The target was a 3-keto-5-aminohexanoate cleavage protein from Fulvivirga, possibly a single domain of it. The site consisted mainly of loops, with some helical and strand residues, and mixed aromatic and charged side chains.

Target sequence: MALHIQAALNGSRSKSDHTNVPVTIQELTQDAAEVVKAGAGSIHLHPRDTLGKETLHPEIVAETLLKLRTKVKVPIGISTGEWIEGPKTPDMIRNWTVLPDFASVNIHEENAVEIISLLRNKGIGVEAGVWTLESAHKLIKMGITDSLRVLIEPMESRVVEAIDNARSIWAELKKNKISTPLLLHGQNETTWKVLTFARAMGLSSRMGFEDTLWLPGGKQAGSNRELVEAALDQVAFLGGDPKF

Starting nanobody (VHH) sequence: QVQLVESGGGLVQAGDSLRLSCAASGRTSRIYTMAWFRQAPGKEREFVAAILWKPGITYYADSVRGRFTISKDNAKNTVNLRMNSLKSEDTAIYYCAAAGRYLVNYIERPERYDYWGQGTQVTVSS

The predicted pose of the binder on its target:
């Protein structure tokens, strides 16, 4: 599996966070094209309804994916976070007609096993989101071996704590011989240091407005493309070529 | 809707410990982040501590790190704040807050919290 940078276009952010956060299908499509041109290997996004609210509604997911696919060829994934549709999440997924290439599932969520089963039954790649060592243990106990990726996602706000958590998760996965490709990313103030750590560990990583509004030097980023370009430059500075 | 009720405030002396509790009721399945904020007279509401409900990850303001501990009780839908080594500058109204999503990037931003309690007074005398 080739190492790459995934572009995380919007997450749960709004225009009040940054005027250039992509919310509409048109904005998401434009940012997807720009980050792929910059060198992103895959896309992660959160679909939005006409009021800008996160949604997994089948018609909106379909329209979003169809529009993006007119402009990009890389794999496209979406989040299934429990806060988006709550108990309706399984029914939304069951009714999807245009499918993402992959979807992320937070392992700590109570519905994780059910959502993973639904995604697998539809042939959708699973990104298993692991925020804690306890979630790593849960993932291992589930016995799932055919996930597309495991996401190591430390949520600590301090760099040392985030790297310590990421190292603990990584070690537990390796101890239990998890051969699934790994992607490691931080967020907010840990974003750029965790990217550097991911590169040093030989792991894929992620960058975009979902995780940070700021370039490595502290200047506000103008776009997802600028963030992805900065991530690829930082990886290349460490002596790596992000393309394989 | 979610309702939050704080308890445990009071008057204590510097160096003492105090435990605040916040009970959540209503649509508690929609709670993903719970936090404590505080407001001293004439000051803005400031972040104290937070917990991401299901994964249990905790956050602390620098001014309280090492002295305060946030914890949860899933069975009672409560979050607690154990405050040790209290100082006069900890005197404030303490508010419990909750959000319908994981706030990670915005954990310290009071405007991102959807539900608020009415507050409980903590007074630390020297």
């Amino acid at each position: 599996m080739a190492l790459h940078i995934q572009a995380a276009l919007n997450g749960s952010r709004s225009k009040s966070d940054h005027t250039n956060v992509p919310v509409t299908i048109q904005e998401l499509t434009q940012d997807a094209a720009e980050v792929v041109k910059a060198g992103a290997g895959s896309i992660h996004l959160h679909p939005r309804d006409t009021l800008g609210k996160e949604t997994l509604h089948p018609e909106i997911v379909a329209e979003t994916l169809l529009k993006l696919r007119t402009k990009v060829k890389v794999p496209i994934g979406i989040s299934t976070g429990e806060w988006i549709e709550g108990p309706k999440t399984p029914d939304m997924i069951r009714n999807w007609t245009v499918l993402p290439d992959f979807a992320s599932v937070n392992i700590h969520e109570e519905n994780a096993v059910e959502i993973i089963s639904l995604l697998r039954n539809k042939g959708i790649g699973v990104e298993a989101g692991v925020w804690t060592l306890e979630s790593a243990h849960k993932l291992i106990k589930m016995g799932i071996t055919d996930s597309l990726r495991v996401l190591i996602e430390p949520m600590e706000s301090r760099v040392v704590e985030a790297i310590d958590n990421a190292r603990s998760i990584w070690a537990e996965l390796k101890k239990n011989k998890i051969s699934t490709p790994l992607l490691l990313h931080g967020q907010n103030e840990t974003t750029w240091k965790v990217l550097t750590f991911a590169r040093a560990m030989g792991l894929s990583s992620r960058m975009g407005f979902e995780d940070t509004l700021w370039l490595p030097g502290g200047k506000q980023a103008g776009s997802n493309r600028e963030l992805v370009e900065a991530a690829l430059d930082q990886v290349a500075f460490l002596g790596g070529d992000p393309k394989f | 809707q979610v309702q939050l009720v704080e308890s445990g405030g009071g008057l204590v002396q510097a160096g003492d410990s105090l435990r605040l509790s916040c009970a959540a009721s209503g649509r508690t399945s929609r709670i993903y982040t719970m936090a404590w904020f505080r407001q001293a007279p004439g000051k803005e509401r400031e972040f104290v501590a937070a917990i991401l409900w299901k994964p249990g990850i905790t956050y602390y303001a620098d001014s309280v790190r090492g002295r305060f501990t946030i914890s949860k009780d899933n069975a009672k839908n409560t979050v607690n704040l154990r405050m040790n080594s209290l100082k006069s500058e900890d005197t404030a109204i303490y508010y419990c807050a909750a959000a319908g999503r994981y706030l990670v990037n915005y954990i310290e931003r009071p405007e991102r919290y959807d539900y608020w309690g009415q507050g409980t007074q903590v007074t630390v005398s020297s």

All structures and binding outcomes were computational predictions, and none was measured experimentally. Residues are numbered sequentially along each chain, without an antibody numbering scheme. The nanobody initially engaged the target mainly through CDR2 and CDR3. Each trial mutated the incumbent, the best design at that point, and was compared with it.

## Trial 1: Positions 55, 57, 102 and 112

Pro55Val/Ile57Thr/Tyr102Ile/Arg112Ile scored below the starting design. In CDR2, Val55 preserved packing against target His108 and Trp131, but Thr57 left target Trp131 and Thr132, keeping only Met155. In CDR3, Ile102 lost the tyrosine's contact with target Trp83 and its hydrogen bond to His108, while Ile112 gave up a salt bridge to target Asp17. No single loss could be blamed.

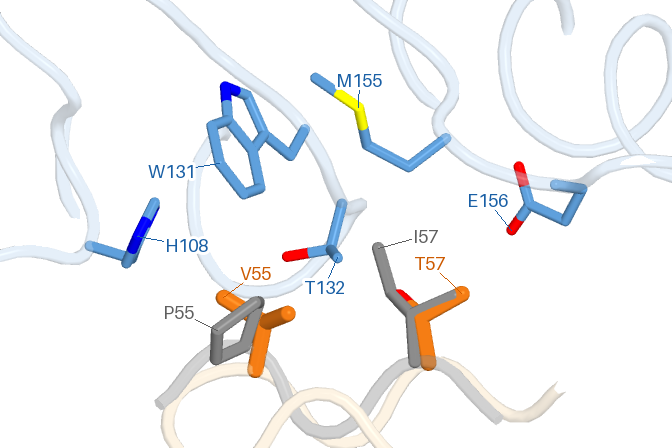
Ile57Thr and Pro55Val near target His108, Trp131, Thr132 and Met155, with old side chains gray, new ones orange and target residues blue. Each close-up shows one of several predicted models, with close polar atoms joined by dashes; the text goes by what most predictions agree on, which may be fewer bonds.

## Trial 2: Position 54

Lys54Ser, in CDR2, was predicted to be beneficial and became the incumbent. A salt bridge to target Glu82 gave way to a backbone hydrogen bond with target His108, and binder Pro55 gained packing against target Thr132. Removing the long, charged lysine may have let the loop settle closer.

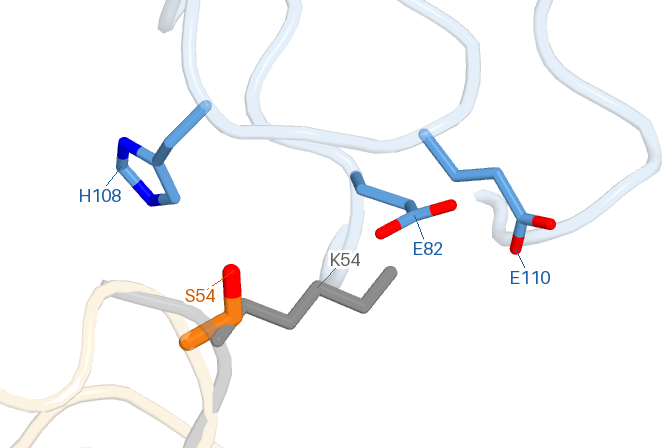
Lys54Ser with target Glu82, His108 and Glu110.

## Trial 3: Position 59

The CDR2 mutation Tyr59Asn scored far below the incumbent. The tyrosine had hydrogen-bonded to the backbone of target Met155 and lain against Met155, Glu156 and Ser157. With asparagine, no reliable binding mode emerged, suggesting that a short polar group could not replace the ring.

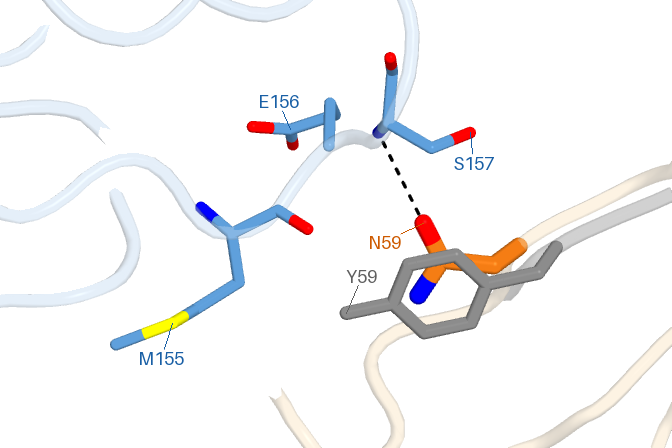
Tyr59Asn with target Met155, Glu156 and Ser157.

## Trial 4: Positions 32, 102, 106 and 112

Tyr32Leu/Tyr102Glu/Tyr106Ile/Arg112Lys was predicted to be deleterious. Leu32, in CDR1, no longer packed against target Trp83. In CDR3, Glu102 also left Trp83 and, although still hydrogen-bonded to target His108, placed a negative charge near target Glu109. Ile106 traded hydrogen bonds to target Arg13 and Asp17 for packing, and Lys112 lost the Asp17 salt bridge. Reduced aromatic packing and charge repulsion were plausible causes, but neither was isolated.

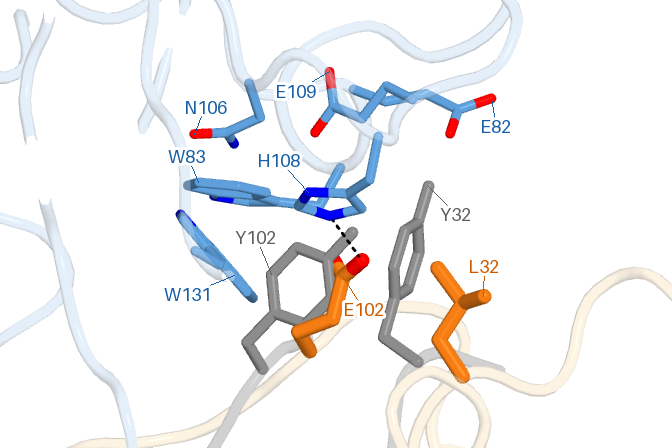
Tyr102Glu and Tyr32Leu with target Trp83, His108, Glu109 and Trp131.

## Trial 5: Position 99

Ala99Gly scored above the incumbent and was carried forward. Neither residue at this CDR3 position made a persistent target contact. Elsewhere, binder Arg101 gained a salt bridge to target Glu54, and binder Ser54 lost its hydrogen bond to target His108. The benefit was probably indirect, perhaps through glycine's greater backbone freedom.

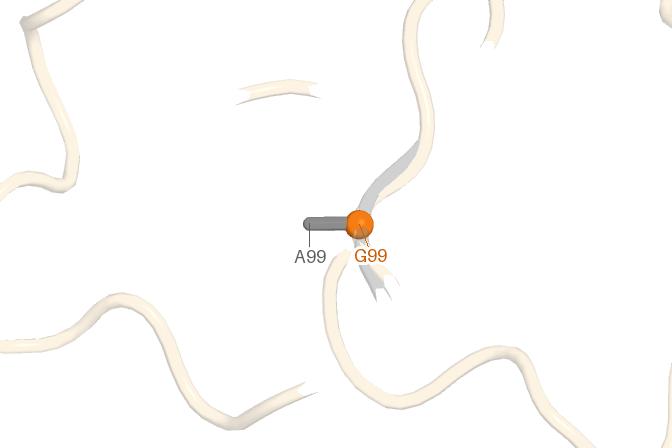
Ala99Gly, with no target residue near enough to be drawn.

## Trial 6: Position 59

Tyr59Phe was predicted to be deleterious. The ring still rested against target Met155 and Ser157, but the hydrogen bond to the Met155 backbone and the Glu156 contact disappeared. Since phenylalanine lacks only the hydroxyl, that group appeared to help anchor CDR2.

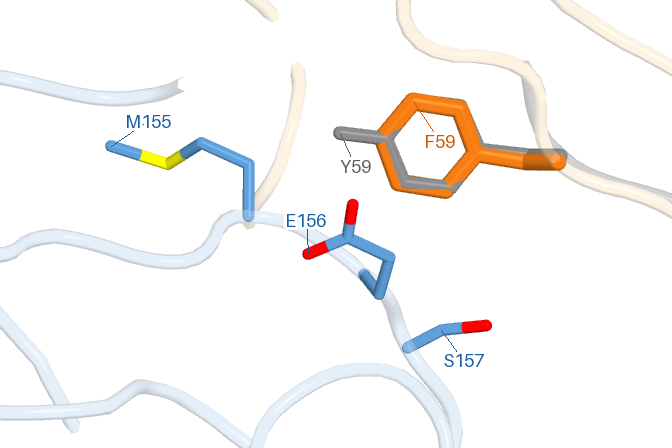
Tyr59Phe beside target Met155, Glu156 and Ser157.

## Trial 7: Position 55

With Pro55Arg, the design scored far below the incumbent. The CDR2 proline had nestled against target His108, Trp131 and Thr132, whereas the variant could not be placed with confidence. A long, flexible cation probably suited neither this snug patch nor the loop shape that proline imposed.

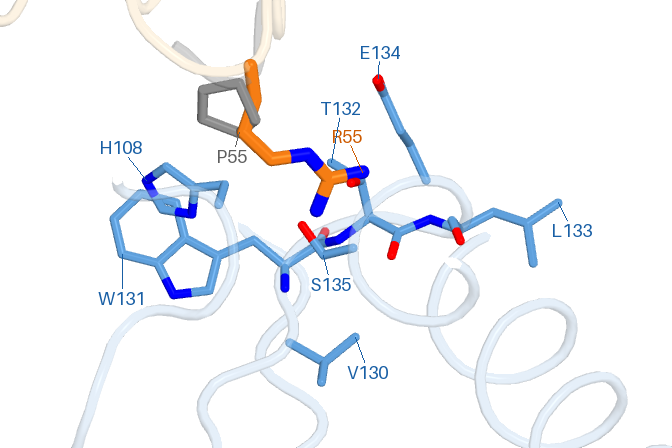
Pro55Arg, overlaid on the earlier design's pose, with target His108, Trp131 and Thr132.

## Trial 8: Position 59

Tyr59Ile was predicted to be strongly deleterious. No dependable pose remained to replace the tyrosine's contacts along target Met155 to Ser157. Hydrophobicity alone therefore seemed insufficient: both non-aromatic replacements fell far, whereas phenylalanine, with its flat ring, had preserved a pose.

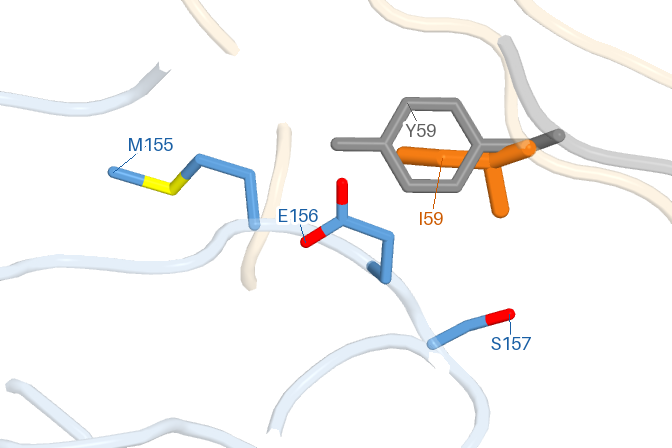
Tyr59Ile next to target Met155, Glu156 and Ser157.

## Trial 9: Positions 30, 54, 102 and 112

Arg30Met/Ser54Asp/Tyr102Trp/Arg112Lys scored far below the incumbent. Met30, in CDR1, lost a hydrogen bond to the backbone of target Trp83, while Asp54 packed against target His108. Trp102 only grazed target Ser12, abandoning the tyrosine's contacts with target Trp83, Trp131, His108 and Glu109. Lys112 hardly reached target Asp17. The bulkier indole may have fitted poorly, although the accompanying mutations obscured its role.

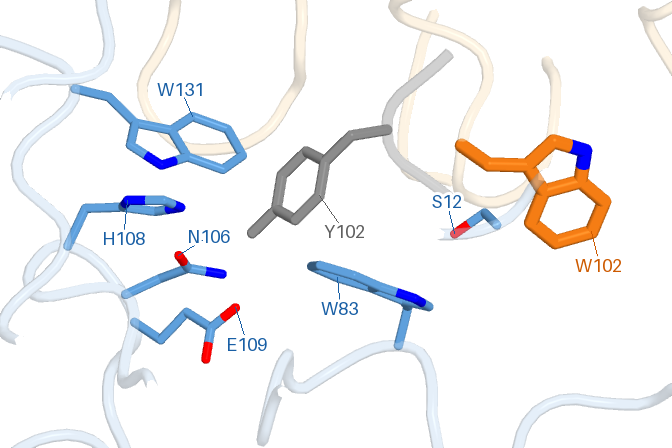
Tyr102Trp with target Ser12, Trp83, His108, Glu109 and Trp131.

## Trial 10: Positions 100, 106, 111 and 112

The CDR3 combination Gly100Asp/Tyr106Asp/Glu111Asn/Arg112Lys was predicted to be beneficial, and all four mutations entered the incumbent. Position 100 still only brushed target Trp83, position 111 remained out of contact, and Lys112 kept the salt bridge to target Asp17. Asp106 lost hydrogen bonds to target Arg13 and Asp17 and brought a like charge near the latter. Binder Arg101 also lost its salt bridge to target Glu54. These contacts did not explain the gain.

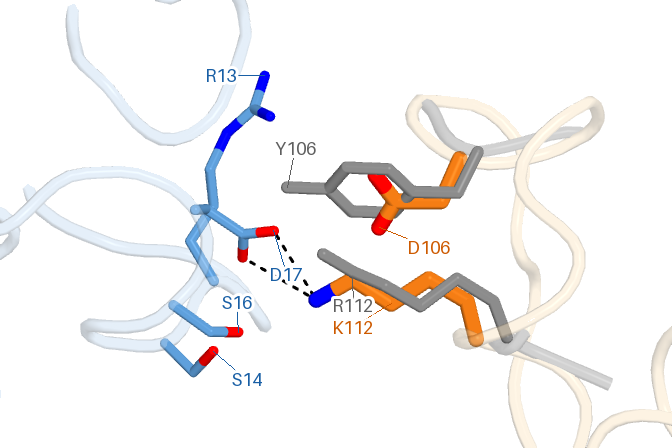
Tyr106Asp and Arg112Lys with target Arg13, Ser14, Ser16 and Asp17.

## Trial 11: Position 55

Pro55Asp scored below the incumbent. Aspartate stayed against target His108 and Thr132 but lost Trp131. Binder Ser54 gained a hydrogen bond to target His108, while binder Tyr102 lost its bond to target Glu109. As with arginine, a charged side chain seemed a poor substitute for proline's rigid, nonpolar ring.

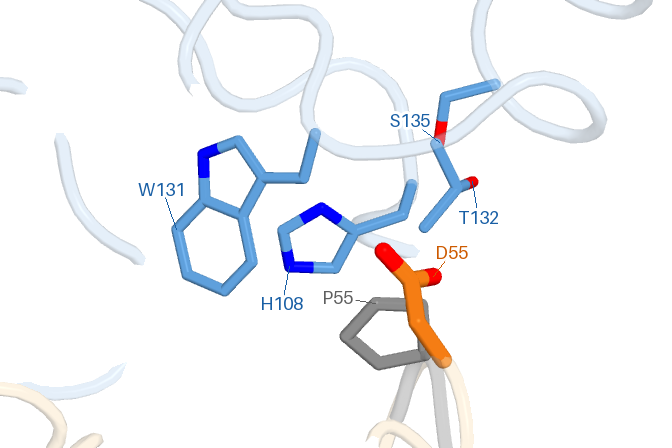
Pro55Asp with target His108, Trp131 and Thr132.

## Trial 12: Position 54

Ser54Gln was predicted to be neutral, and serine was retained. Both side chains made only glancing contact with target His108. This tolerance suggested that the earlier gain owed more to removing lysine than to any specific serine interaction.

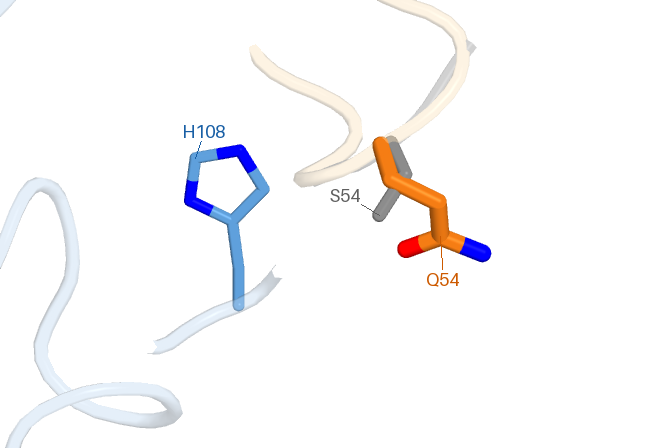
Ser54Gln beside target His108.

## Trial 13: Position 101

Arg101Lys, in CDR3, scored about level with the incumbent and was not adopted. Lysine kept the packing against target Trp83 and exchanged a Ser12 contact for a salt bridge to target Glu54, while binder Tyr59 lost packing on target Met155. Either long, cationic side chain appeared able to lie against the tryptophan.

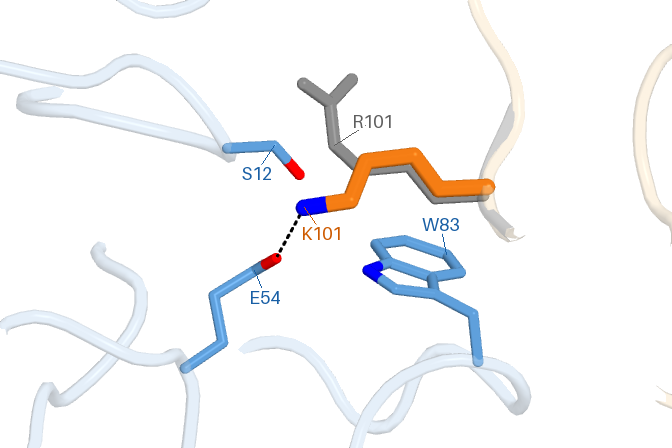
Arg101Lys with target Ser12, Glu54 and Trp83.

## Trial 14: Positions 32, 55, 105 and 106

Tyr32Leu/Pro55Asn/Asn105Asp/Asp106Gln was predicted to be strongly deleterious. The modelled pose was too uncertain to assign new contacts. Besides replacing the binder's Tyr32 and Pro55 rings, the set altered CDR3 Asn105, which had hydrogen-bonded to target Asn188 and the Glu210 backbone. Aspartate lacks the amide's hydrogen-bond donor, which may have contributed. Any benefit from removing the charge at binder position 106, near target Asp17, could not be judged.

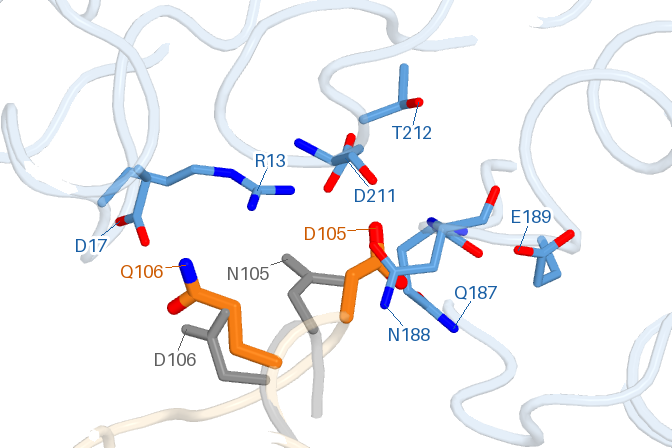
Asn105Asp and Asp106Gln, overlaid on the earlier design's pose, with target Arg13, Asp17, Gln187 and Asn188.

## Trial 15: Position 102

The single mutation Tyr102Val scored far below the incumbent. Tyrosine had packed against target Trp83 and Trp131 and hydrogen-bonded to target His108 and Glu109, but valine held no lasting contact. Binder Leu103 picked up packing on Trp83, while binder Tyr59 lost its packing on target Met155 and Ser157. Together with the isoleucine, glutamate and tryptophan variants, this suggested a pocket matched to tyrosine's size and hydroxyl.

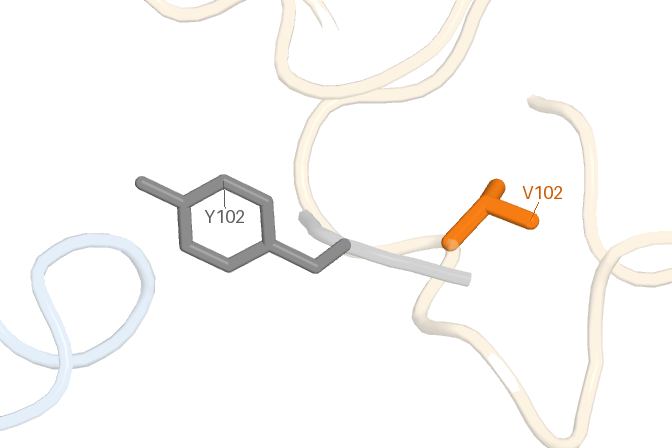
Tyr102Val, with the old binder overlaid on the new pose and no target residue near enough to be drawn.

## Trial 16: Position 104

Val104Tyr, in CDR3, was predicted to be neutral, so valine stayed. The ring kept the contacts with target Met155 and Gln187 and added Trp131, while binder Asn105 lost its packing against Gln187. There appeared to be room for a larger residue, but no net reward.

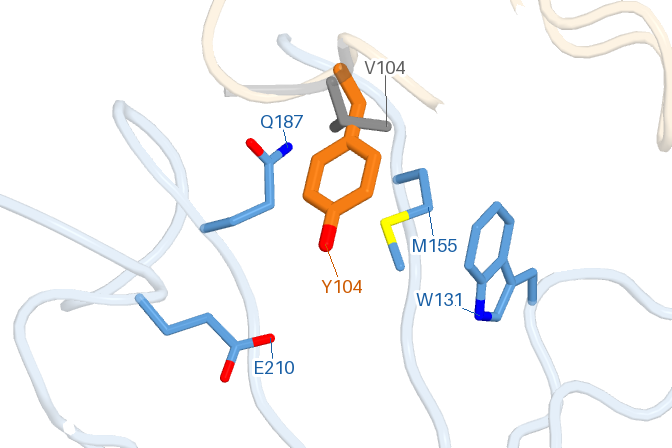
Val104Tyr with target Trp131, Met155 and Gln187.

## Trial 17: Positions 32, 55, 101 and 112

Tyr32His/Pro55Thr/Arg101Gly/Lys112Asn scored far below the incumbent. His32 stayed on target Trp83 and added a hydrogen bond to target Glu82, but Thr55 retained only target His108. Gly101 lost the packing on target Ser12 and Trp83, and Asn112 lost the salt bridge to target Asp17. The decline probably reflected these combined losses across CDR2 and CDR3.

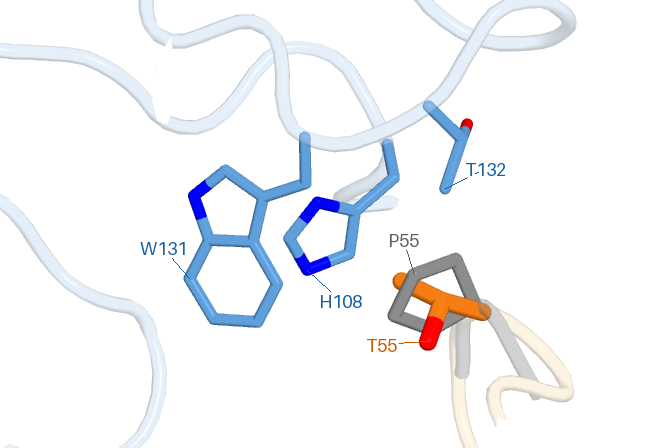
Pro55Thr with target His108, Trp131 and Thr132.

## Final design and target preferences

The best design came from trial 10 and carried Lys54Ser/Ala99Gly/Gly100Asp/Tyr106Asp/Glu111Asn/Arg112Lys. It scored far above the starting nanobody, with a confidently predicted interface.

Final sequence: QVQLVESGGGLVQAGDSLRLSCAASGRTSRIYTMAWFRQAPGKEREFVAAILWSPGITYYADSVRGRFTISKDNAKNTVNLRMNSLKSEDTAIYYCAAGDRYLVNDIERPNKYDYWGQGTQVTVSS

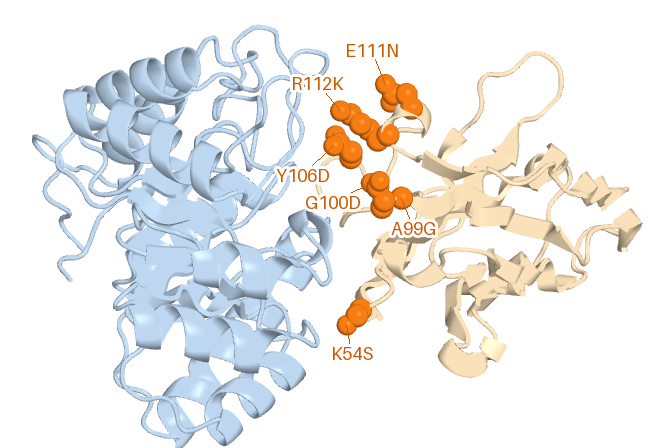
The final complex, with the target pale blue, the binder pale orange and side chains differing from the start shown as orange spheres.

The predictions most clearly favored keeping three binder residues. Tyr59 supplied a ring and hydroxyl for the target's Met155 loop. Tyr102 packed against target Trp83 and Trp131 while hydrogen-bonding to His108 and Glu109. Pro55 provided a compact, nonpolar surface against target His108, Trp131 and Thr132.

Supporting contacts came from binder Tyr32 on target Trp83, binder Asn105 near target Asn188 and Glu210, and binder Arg109 and Lys112 paired with target Asp17. Framework Asp62 and Arg65 formed salt bridges with target Arg158 and Glu161, respectively. None of these binder positions was tested alone.

Elsewhere on the binder, the predictions favored glycine at 99 and an uncharged polar residue over lysine at 54, and accepted arginine or lysine at 101 and valine or tyrosine at 104. They disfavored charge at 55, loss of the ring or hydroxyl at 59, and a small aliphatic residue at 102. An added salt bridge or packing contact did not by itself ensure better predicted binding.